# Fitting a nanobody to a helical site on a Salmonella regulator

Tyrosine asks two things of a binding partner: a nonpolar surface for its ring and a hydrogen bond for its hydroxyl. This mostly helical site, on an ANR family transcriptional regulator from Salmonella enterica, mixes tyrosines with leucines and charged residues, so a nanobody must cover greasy surfaces without stranding polar groups. All structures and binding effects described here are computed, not measured.

Target sequence: MRTDKKMESFIYYANLASNAERAKRFSLAEDLWNKAALYSSNGYNIEWAYNRMSFCKKQKDLIFYQTS

Starting nanobody: QVQLQESGGGLVQPGGSLRLSCAASGSISSMLGMGWYRQDPGKGRELVALIYEGGGTNYAGSVKGRFTISRDNAKNTVYLEMSSLKPEDTAVYYCNAVTESRRSSIEEFWGQGTQVTVSS

Predicted complex (target, then binder):
């Protein structure tokens, strides 16, 4: 039995994060992008996930402003 | 405390069909996604199909056009309809679910696996 722990979880968590983002659930999306980055060994995917995390954090701040 | 129960595996001839089911039970507050992975002898576990909250799907290239994932939200059950089965589809199939708890924490659950064997 192979003991490789490489599951293609980046795609899974990135799609979950994108769904949350489209639903404007930016706190959830940020957490899901973080998980996607953790499951990636690809530098492009890691950086992309961190850029989406930053976007979600900014969107959370914008919503807070609009509701305060 | 989500439990996943797979069923529907078995022995089938090449070209045959099977339907896998995975019923989720327990404290389910929000089901973000469900799906199927499989583990071939001598290989790592690979993604087969995913279905997301809202109905979007994703398939591995090797099964696209032959397998269909669906979900019955009323029963918290996901299905994998497998057709045109090939010997290389032989594997243990695992159900997976990702949920959001009341505290917005993300939790992942796995079933015990069900064997699918495609052999003449």
């Amino acid at each position: 039995m192979r003991t490789d722990k490489k599951m293609e979880s980046f795609i899974y968590y990135a799609n979950l994060a994108s769904n949350a983002e489209r639903a404007k659930r930016f706190s959830l999306a940020e957490d899901l992008w973080n998980k996607a980055a953790l499951y990636s060994s690809n530098g492009y995917n890691i950086e992309w996930a961190y850029n989406r995390m930053s976007f979600c954090k900014k969107q959370k701040d914008l919503i807070f402003y609009q509701t305060s | 405390q989500v439990q996943l129960q797979e069923s529907g595996g078995g022995l089938v001839q090449p070209g045959g069909s099977l339907r896998l089911s995975c019923a989720a039970s327990g404290s389910i507050s929000s089901m973000l996604g469900m799906g199927w992975y499989r583990q071939d002898p001598g290989k790592g576990r690979e993604l087969v199909a995913l279905i997301y909250e809202g109905g979007g799907t994703n398939y591995a290239g090797s099964v696209k056009g032959r397998f269909t994932i669906s979900r019955d939200n009323a029963k918290n059950t996901v299905y994998l309809e497998m057709s045109s089965l090939k010997p290389e589809d032989t594997a243990v199939y695992y159900c997976n679910a990702v949920t959001e708890s009341r505290r917005s924490s993300i939790e992942e659950f796995w079933g015990q696996g069900t064997q699918v064997t495609v052999s003449s």

Numbering runs sequentially along each chain, without an antibody scheme. Initially, target Y12 is surrounded by binder Y37, L50, Y52, N96 and V98 and hydrogen-bonds to the binder's G33 backbone. The binder's CDR3 loop also reaches target Y13, R25 and the stretch from L28 to K35. Each trial makes replacements in the parent sequence, meaning the best design so far.

## Trial 1: position 35

G35->S in CDR1 is predicted to strengthen binding. Glycine only grazes target Y12, whereas serine rests against it, plausibly filling a small gap. The pose also shifts: the binder's M34 backbone bonds to target Y12, Y37 bonds to target S9, and E46 meets target K6, while some packing on target Y12 and L28 is lost. The replacement is carried forward.

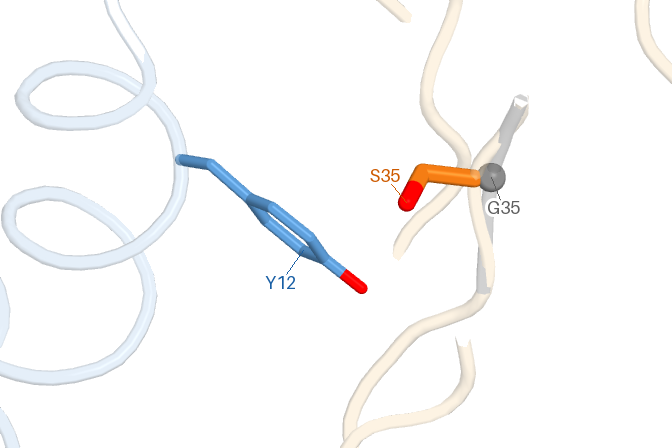
G35->S beside target Y12, with the old binder laid onto the new pose (old side chain gray, new orange, target residues blue). These views use one predicted model apiece and draw its polar contacts as dashes; the text counts only contacts that most of the models share.

## Trial 2: positions 59 and 104

Combining Y59->R in CDR2 with S104->G in CDR3 scores below the parent sequence. Position 59 trades a faint contact with target M7 for one with target E8, and glycine keeps the backbone hydrogen bond to target L28. The likelier cost lies elsewhere, as binder G33 and M34 lose their bonds to target Y12, and Y37 its bond to target S9. Neither replacement is kept.

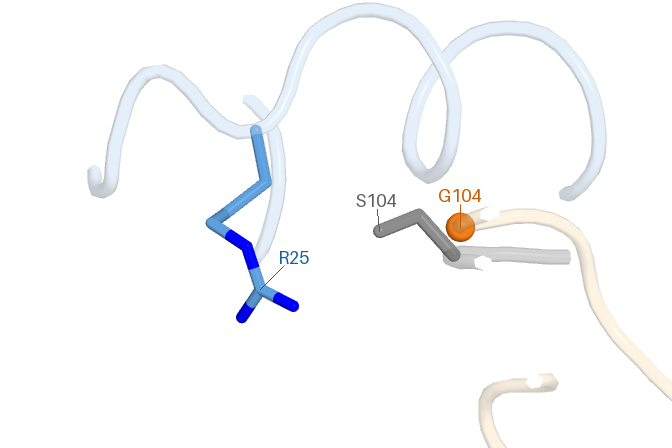
S104->G, shown with target R25.

## Trial 3: positions 35 and 104

With S35->F in CDR1 and S104->K in CDR3, the modelled interaction gets much weaker, and no reliable pose emerges. A phenyl ring may not fit where serine meets target Y12, though the lysine, at a position whose backbone bonded to target L28, could also be responsible. The parent sequence stands.

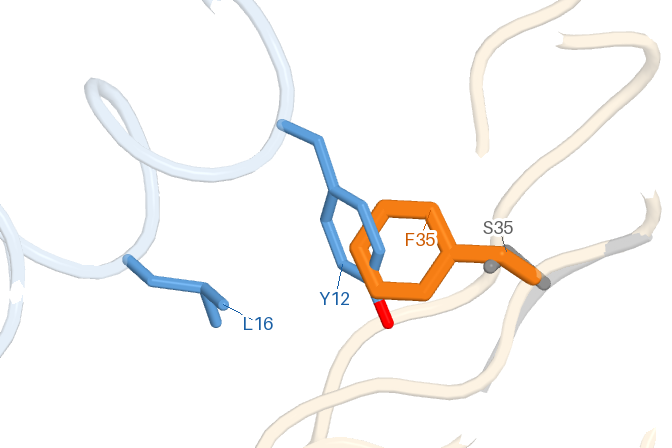
S35->F near target Y12 and L16, with the variant laid onto the earlier pose.

## Trial 4: positions 104 and 106

S104->G and I106->P, both in CDR3, score above the parent sequence. Position 104 gives up its backbone bond to target L28. Proline keeps isoleucine's contacts with target D31, L32 and K35 and adds L28. A flexible glycine near a rigid proline may help the loop settle against this helix, although their contributions cannot be separated. Both are carried forward.

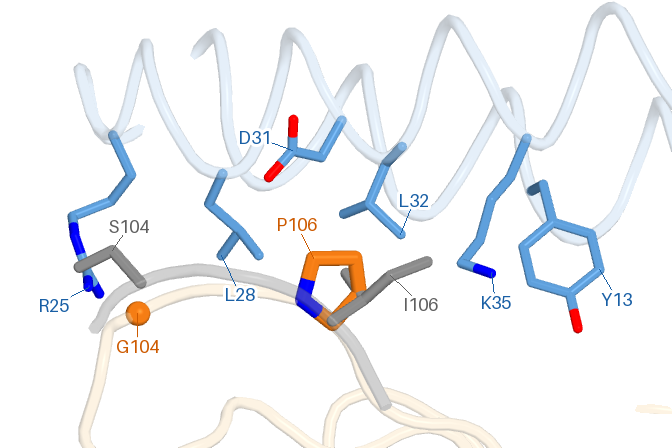
I106->P and S104->G with target L28, D31, L32 and K35.

## Trial 5: positions 32 and 98

The pair L32->I in CDR1 and V98->F in CDR3 is predicted to weaken binding sharply, leaving the nanobody without a dependable placement. In the parent sequence, binder L32 touches target L28, and V98 nestles among target Y12, Y13 and L16. Phenylalanine may overfill that space, but the altered branching at 32 could matter too. Both are discarded.

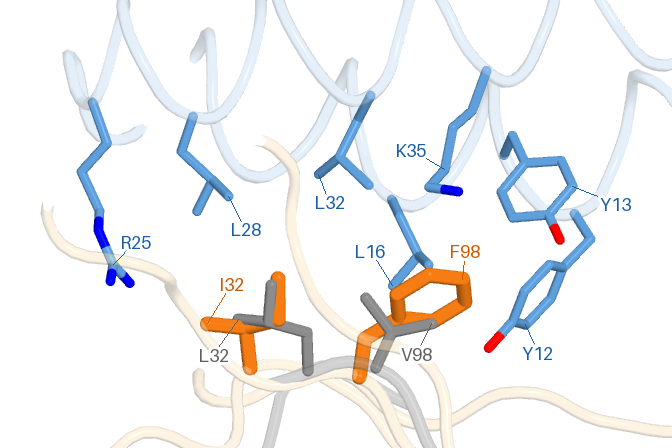
V98->F and L32->I with target Y12, Y13, L16 and L28.

## Trial 6: positions 31 and 59

When M31->I in CDR1 accompanies Y59->R in CDR2, the modelled interaction gets stronger. The contacts do not explain why. Neither residue at 31 touches the target steadily, both at 59 only brush target M7, and the binder loses its M34 bond to target Y12 and P106 contact with target L28. Both replacements enter the parent sequence. Y59->R also appeared in trial 2, so its value may depend on context.

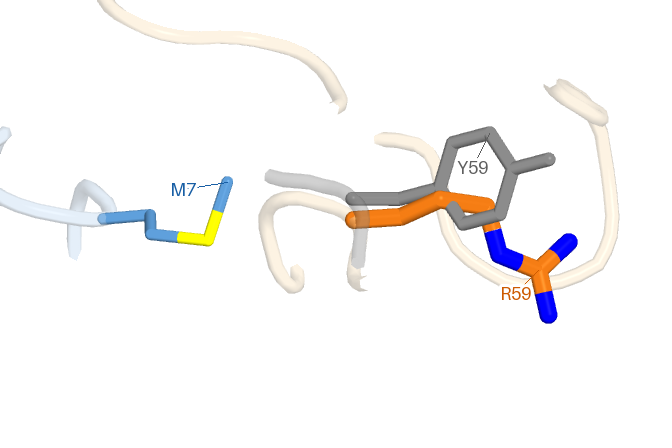
Y59->R beside target M7.

## Trial 7: positions 35 and 52

S35->G in CDR1 with Y52->F in CDR2 is predicted to strengthen binding. Glycine surrenders serine's packing and a hydrogen bond it had by now formed with target Y12. Phenylalanine loses the bond to target N15 but lies against N15, L16 and now Y12, while binder L50 gains target I11. Better nonpolar packing may outweigh the lost bonds. Both are kept, undoing the replacement from trial 1.

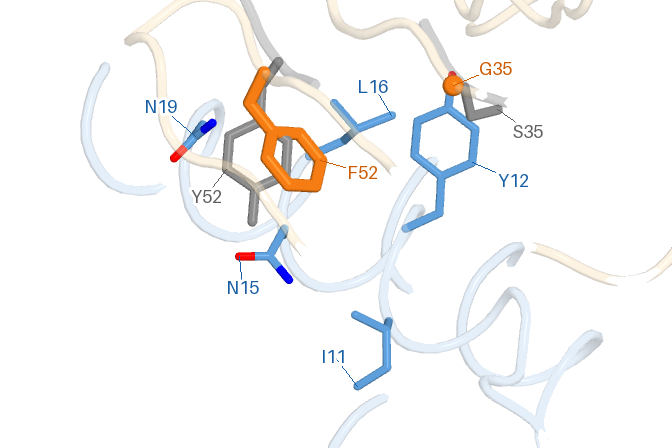
Y52->F and S35->G with target I11, Y12, N15 and L16.

## Trial 8: positions 33 and 97

G33->W in CDR1 plus A97->F in CDR3 scores far below the parent sequence, with no trustworthy pose. Both original residues are tiny and close to target Y12: glycine bonds to it through the backbone, and alanine skims it. Large rings here probably obstruct that approach or disturb the binder's loops. Neither is retained.

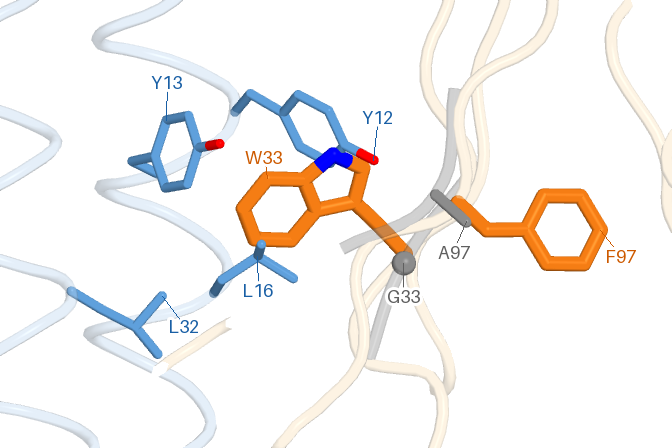
G33->W and A97->F near target Y12, Y13 and L16, with the variant laid onto the earlier pose.

## Trial 9: positions 52 and 97

The modelled interaction gets much weaker with F52->E in CDR2 and A97->M in CDR3. Glutamate still touches target N15 but abandons Y12 and L16, while methionine, like alanine, hardly reaches Y12. Binder L47 does pick up target Y12. Exchanging a ring for a charge beside nonpolar surface is the likelier problem, though it is not tested alone. The pair is dropped.

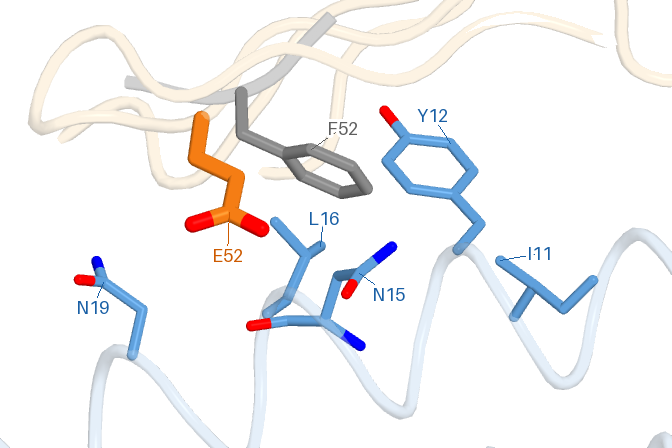
F52->E with target Y12, N15 and L16.

## Trial 10: position 98

V98->I in CDR3 is predicted to weaken binding greatly. Isoleucine touches the same target residues as valine: Y12, Y13 and L16. Binder L32 gains target L16 and M34 regains its bond to target Y12, but E108 loses its hydrogen bond to target Y13. This lone replacement suggests a space so snug that one extra carbon disturbs the neighbors. Valine stays.

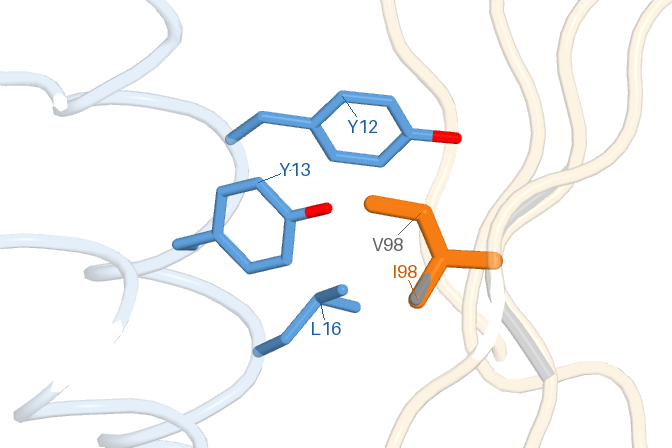
V98->I among target Y12, Y13 and L16, with the old binder laid onto the new pose.

## Trial 11: positions 59 and 98

R59->Y in CDR2 together with V98->M in CDR3 scores far below the parent sequence. Tyrosine makes no steady contact, and methionine keeps valine's partners. However, binder G33 loses its bond to target Y12, Y37 loses its bond to target S9, and L47 slides from target M7 to E8. This fits a size limit at 98, although the tyrosine may contribute. Neither is adopted.

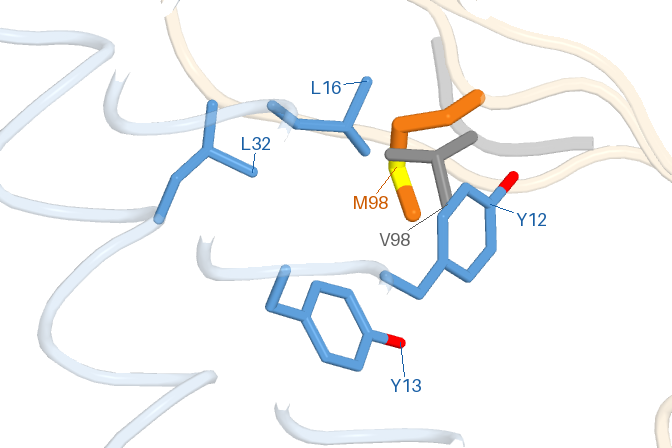
V98->M with target Y12, Y13 and L16.

## Trial 12: positions 50 and 106

L50->I in CDR2 and P106->S in CDR3 leave predicted binding about the same. Isoleucine covers target I11 and Y12 as leucine does. Serine still touches target L32 and hydrogen-bonds to target D31 and K35, through both backbone and side chain. Such bonds compete with water, which may explain why they bring no clear gain. The parent sequence is unchanged.

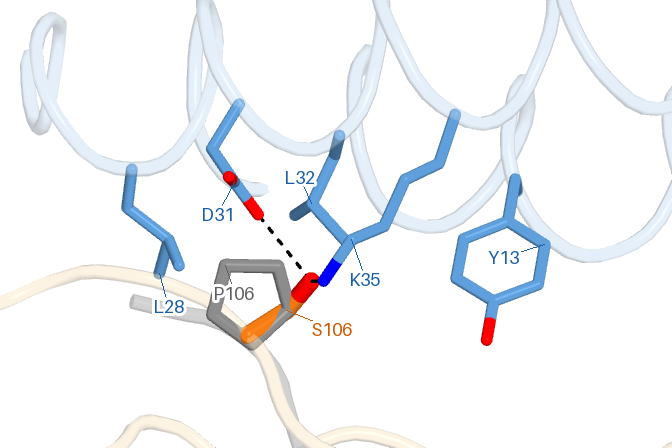
P106->S with target D31, L32 and K35.

## Trial 13: positions 33 and 100

With G33->Y in CDR1 and E100->D in CDR3, the modelled interaction gets far weaker and the pose becomes uncertain. Tyrosine adds bulk where the backbone bonded to target Y12. Aspartate keeps glutamate's charge but may be too short to preserve the salt bridge to target R25 and contact with target L28. Either could be costly, and both are set aside.

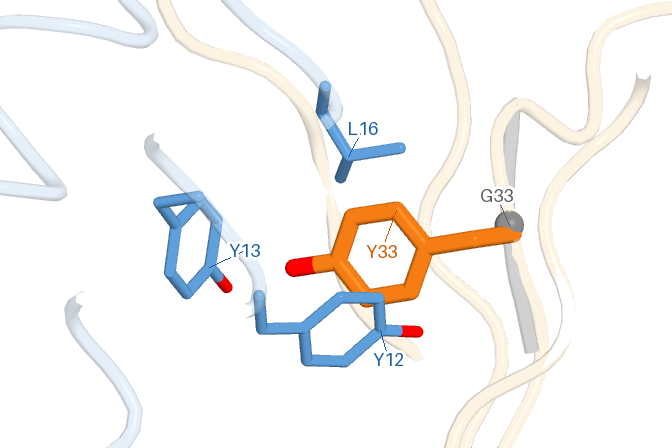
G33->Y near target Y12, Y13 and L16, with the variant laid onto the earlier pose.

## Trial 14: positions 96 and 97

N96->I and A97->Y, neighbors in CDR3, score far below the parent sequence and yield no convincing placement. Asparagine both touches and hydrogen-bonds to target Y12, and isoleucine's side chain cannot supply that bond. Tyrosine meanwhile greatly enlarges position 97, possibly crowding the loop's base. Neither is carried forward.

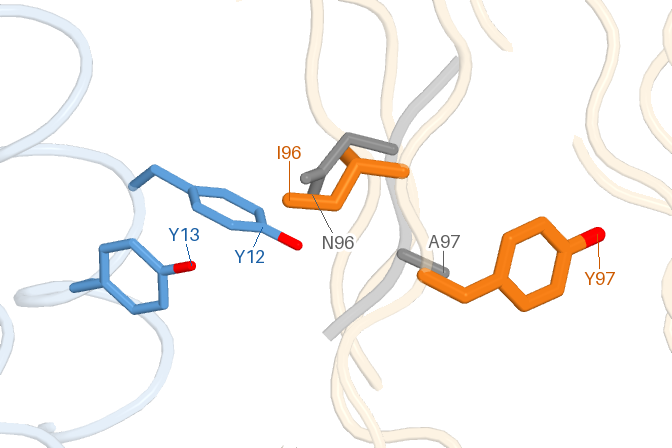
N96->I and A97->Y with target Y12 and Y13.

## Trial 15: positions 34 and 104

M34->T in CDR1 with G104->S in CDR3 is predicted to weaken binding substantially. Threonine gains a backbone bond to target Y12, while serine only grazes target D31. The pose shifts, and binder R45 meets target K5, but Y37, L47 and L50 lose target S9, M7 and I11, respectively. The new contacts apparently cannot repay those losses, and the parent sequence remains.

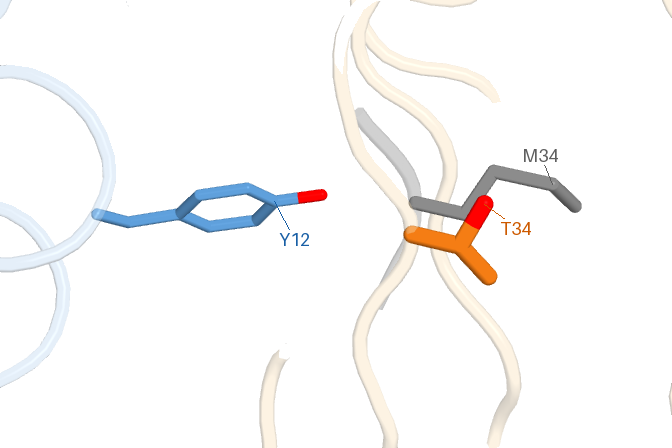
M34->T beside target Y12.

## Trial 16: positions 59 and 105

R59->Y in CDR2 and S105->E in CDR3 make the modelled interaction much weaker. Tyrosine loses the slight contact with target M7, and glutamate sits near target D31, where like charges may repel. Binder Y37, L47 and L50 again let go of target S9, M7 and I11. The cost cannot be assigned to either replacement, and both are rejected.

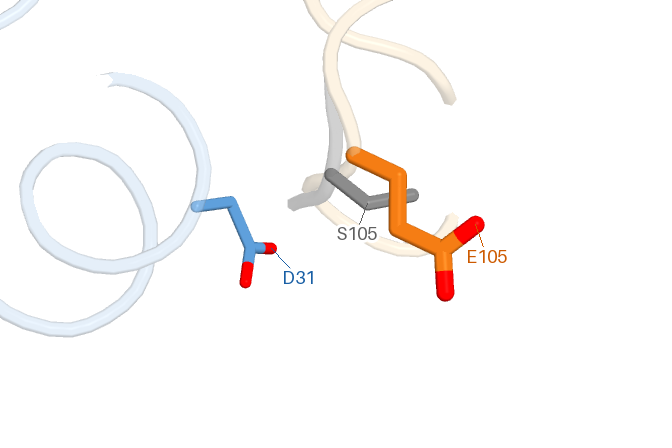
S105->E beside target D31.

## Trial 17: position 106

P106->R in CDR3 scores far below the parent sequence, and no reliable pose is found. Proline sits compactly against target D31, L32 and K35. Arginine could in principle pair with that aspartate, but its length and its positive charge near the lysine probably suit the spot poorly. Proline is retained.

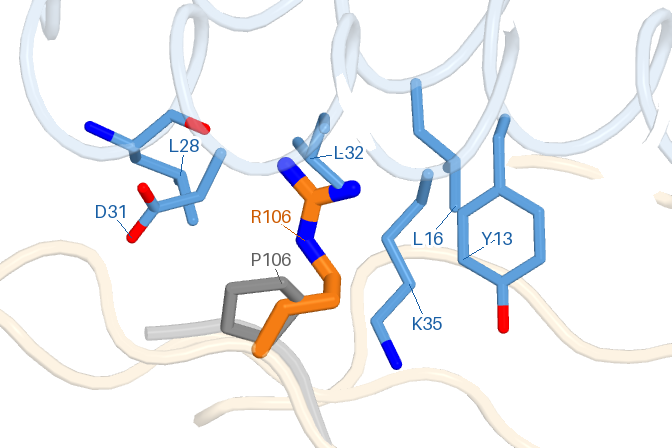
P106->R near target D31, L32 and K35, with the variant laid onto the earlier pose.

## Trial 18: positions 52 and 106

Restoring the starting residues through F52->Y in CDR2 and P106->I in CDR3 is predicted to weaken binding markedly. Tyrosine keeps the ring's contacts and recovers the bond to target N15, while isoleucine exchanges target D31 for Y13. Binder contacts with target S9, M7 and I11 disappear, suggesting that the pair seats the nanobody less well. Neither is kept.

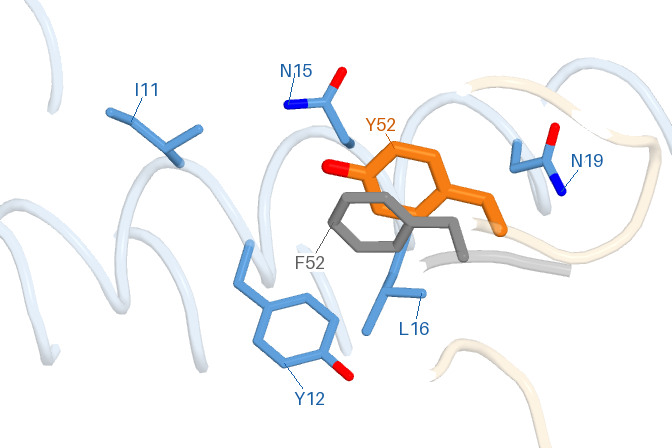
F52->Y with target Y12, N15 and L16.

## The resulting design

The best design comes from trial 7 and carries M31->I, Y52->F, Y59->R, S104->G and I106->P. It scores far above the start, and its interface is predicted with confidence.

Final nanobody: QVQLQESGGGLVQPGGSLRLSCAASGSISSILGMGWYRQDPGKGRELVALIFEGGGTNRAGSVKGRFTISRDNAKNTVYLEMSSLKPEDTAVYYCNAVTESRRGSPEEFWGQGTQVTVSS

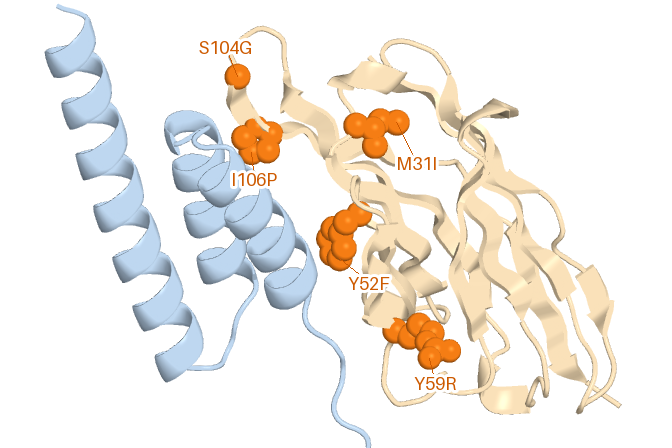
The final complex, with the target pale blue, the binder pale orange and side chains that differ from the start as orange spheres.

## What this target wants

The predictions favor a close enclosure of target Y12: nonpolar surface from binder Y37, L50, F52 and V98, and hydrogen bonds from N96 and the G33 backbone. Position 98 favors valine, with even isoleucine apparently too large. The best design keeps 33, 35 and 97 small and a phenyl ring at 52.

Toward the target's N-terminus, the favored pose holds binder Y37 on target S9, L47 on M7 and L50 on I11, contacts often lost in lower-scoring variants. Across the site, binder E108 bonds to target Y13, E100 pairs with target R25, and binder L32 covers target L28. Position 106 favors something compact, proline or possibly serine, with glycine at 104.

The predictions argue against larger residues at 98 and arginine at 106. Less certainly, because these replacements come in pairs, they disfavor rings at 33, 35 or 97, a negative charge at 52 or 105, and adding hydrogen bonds at the expense of the surrounding fit.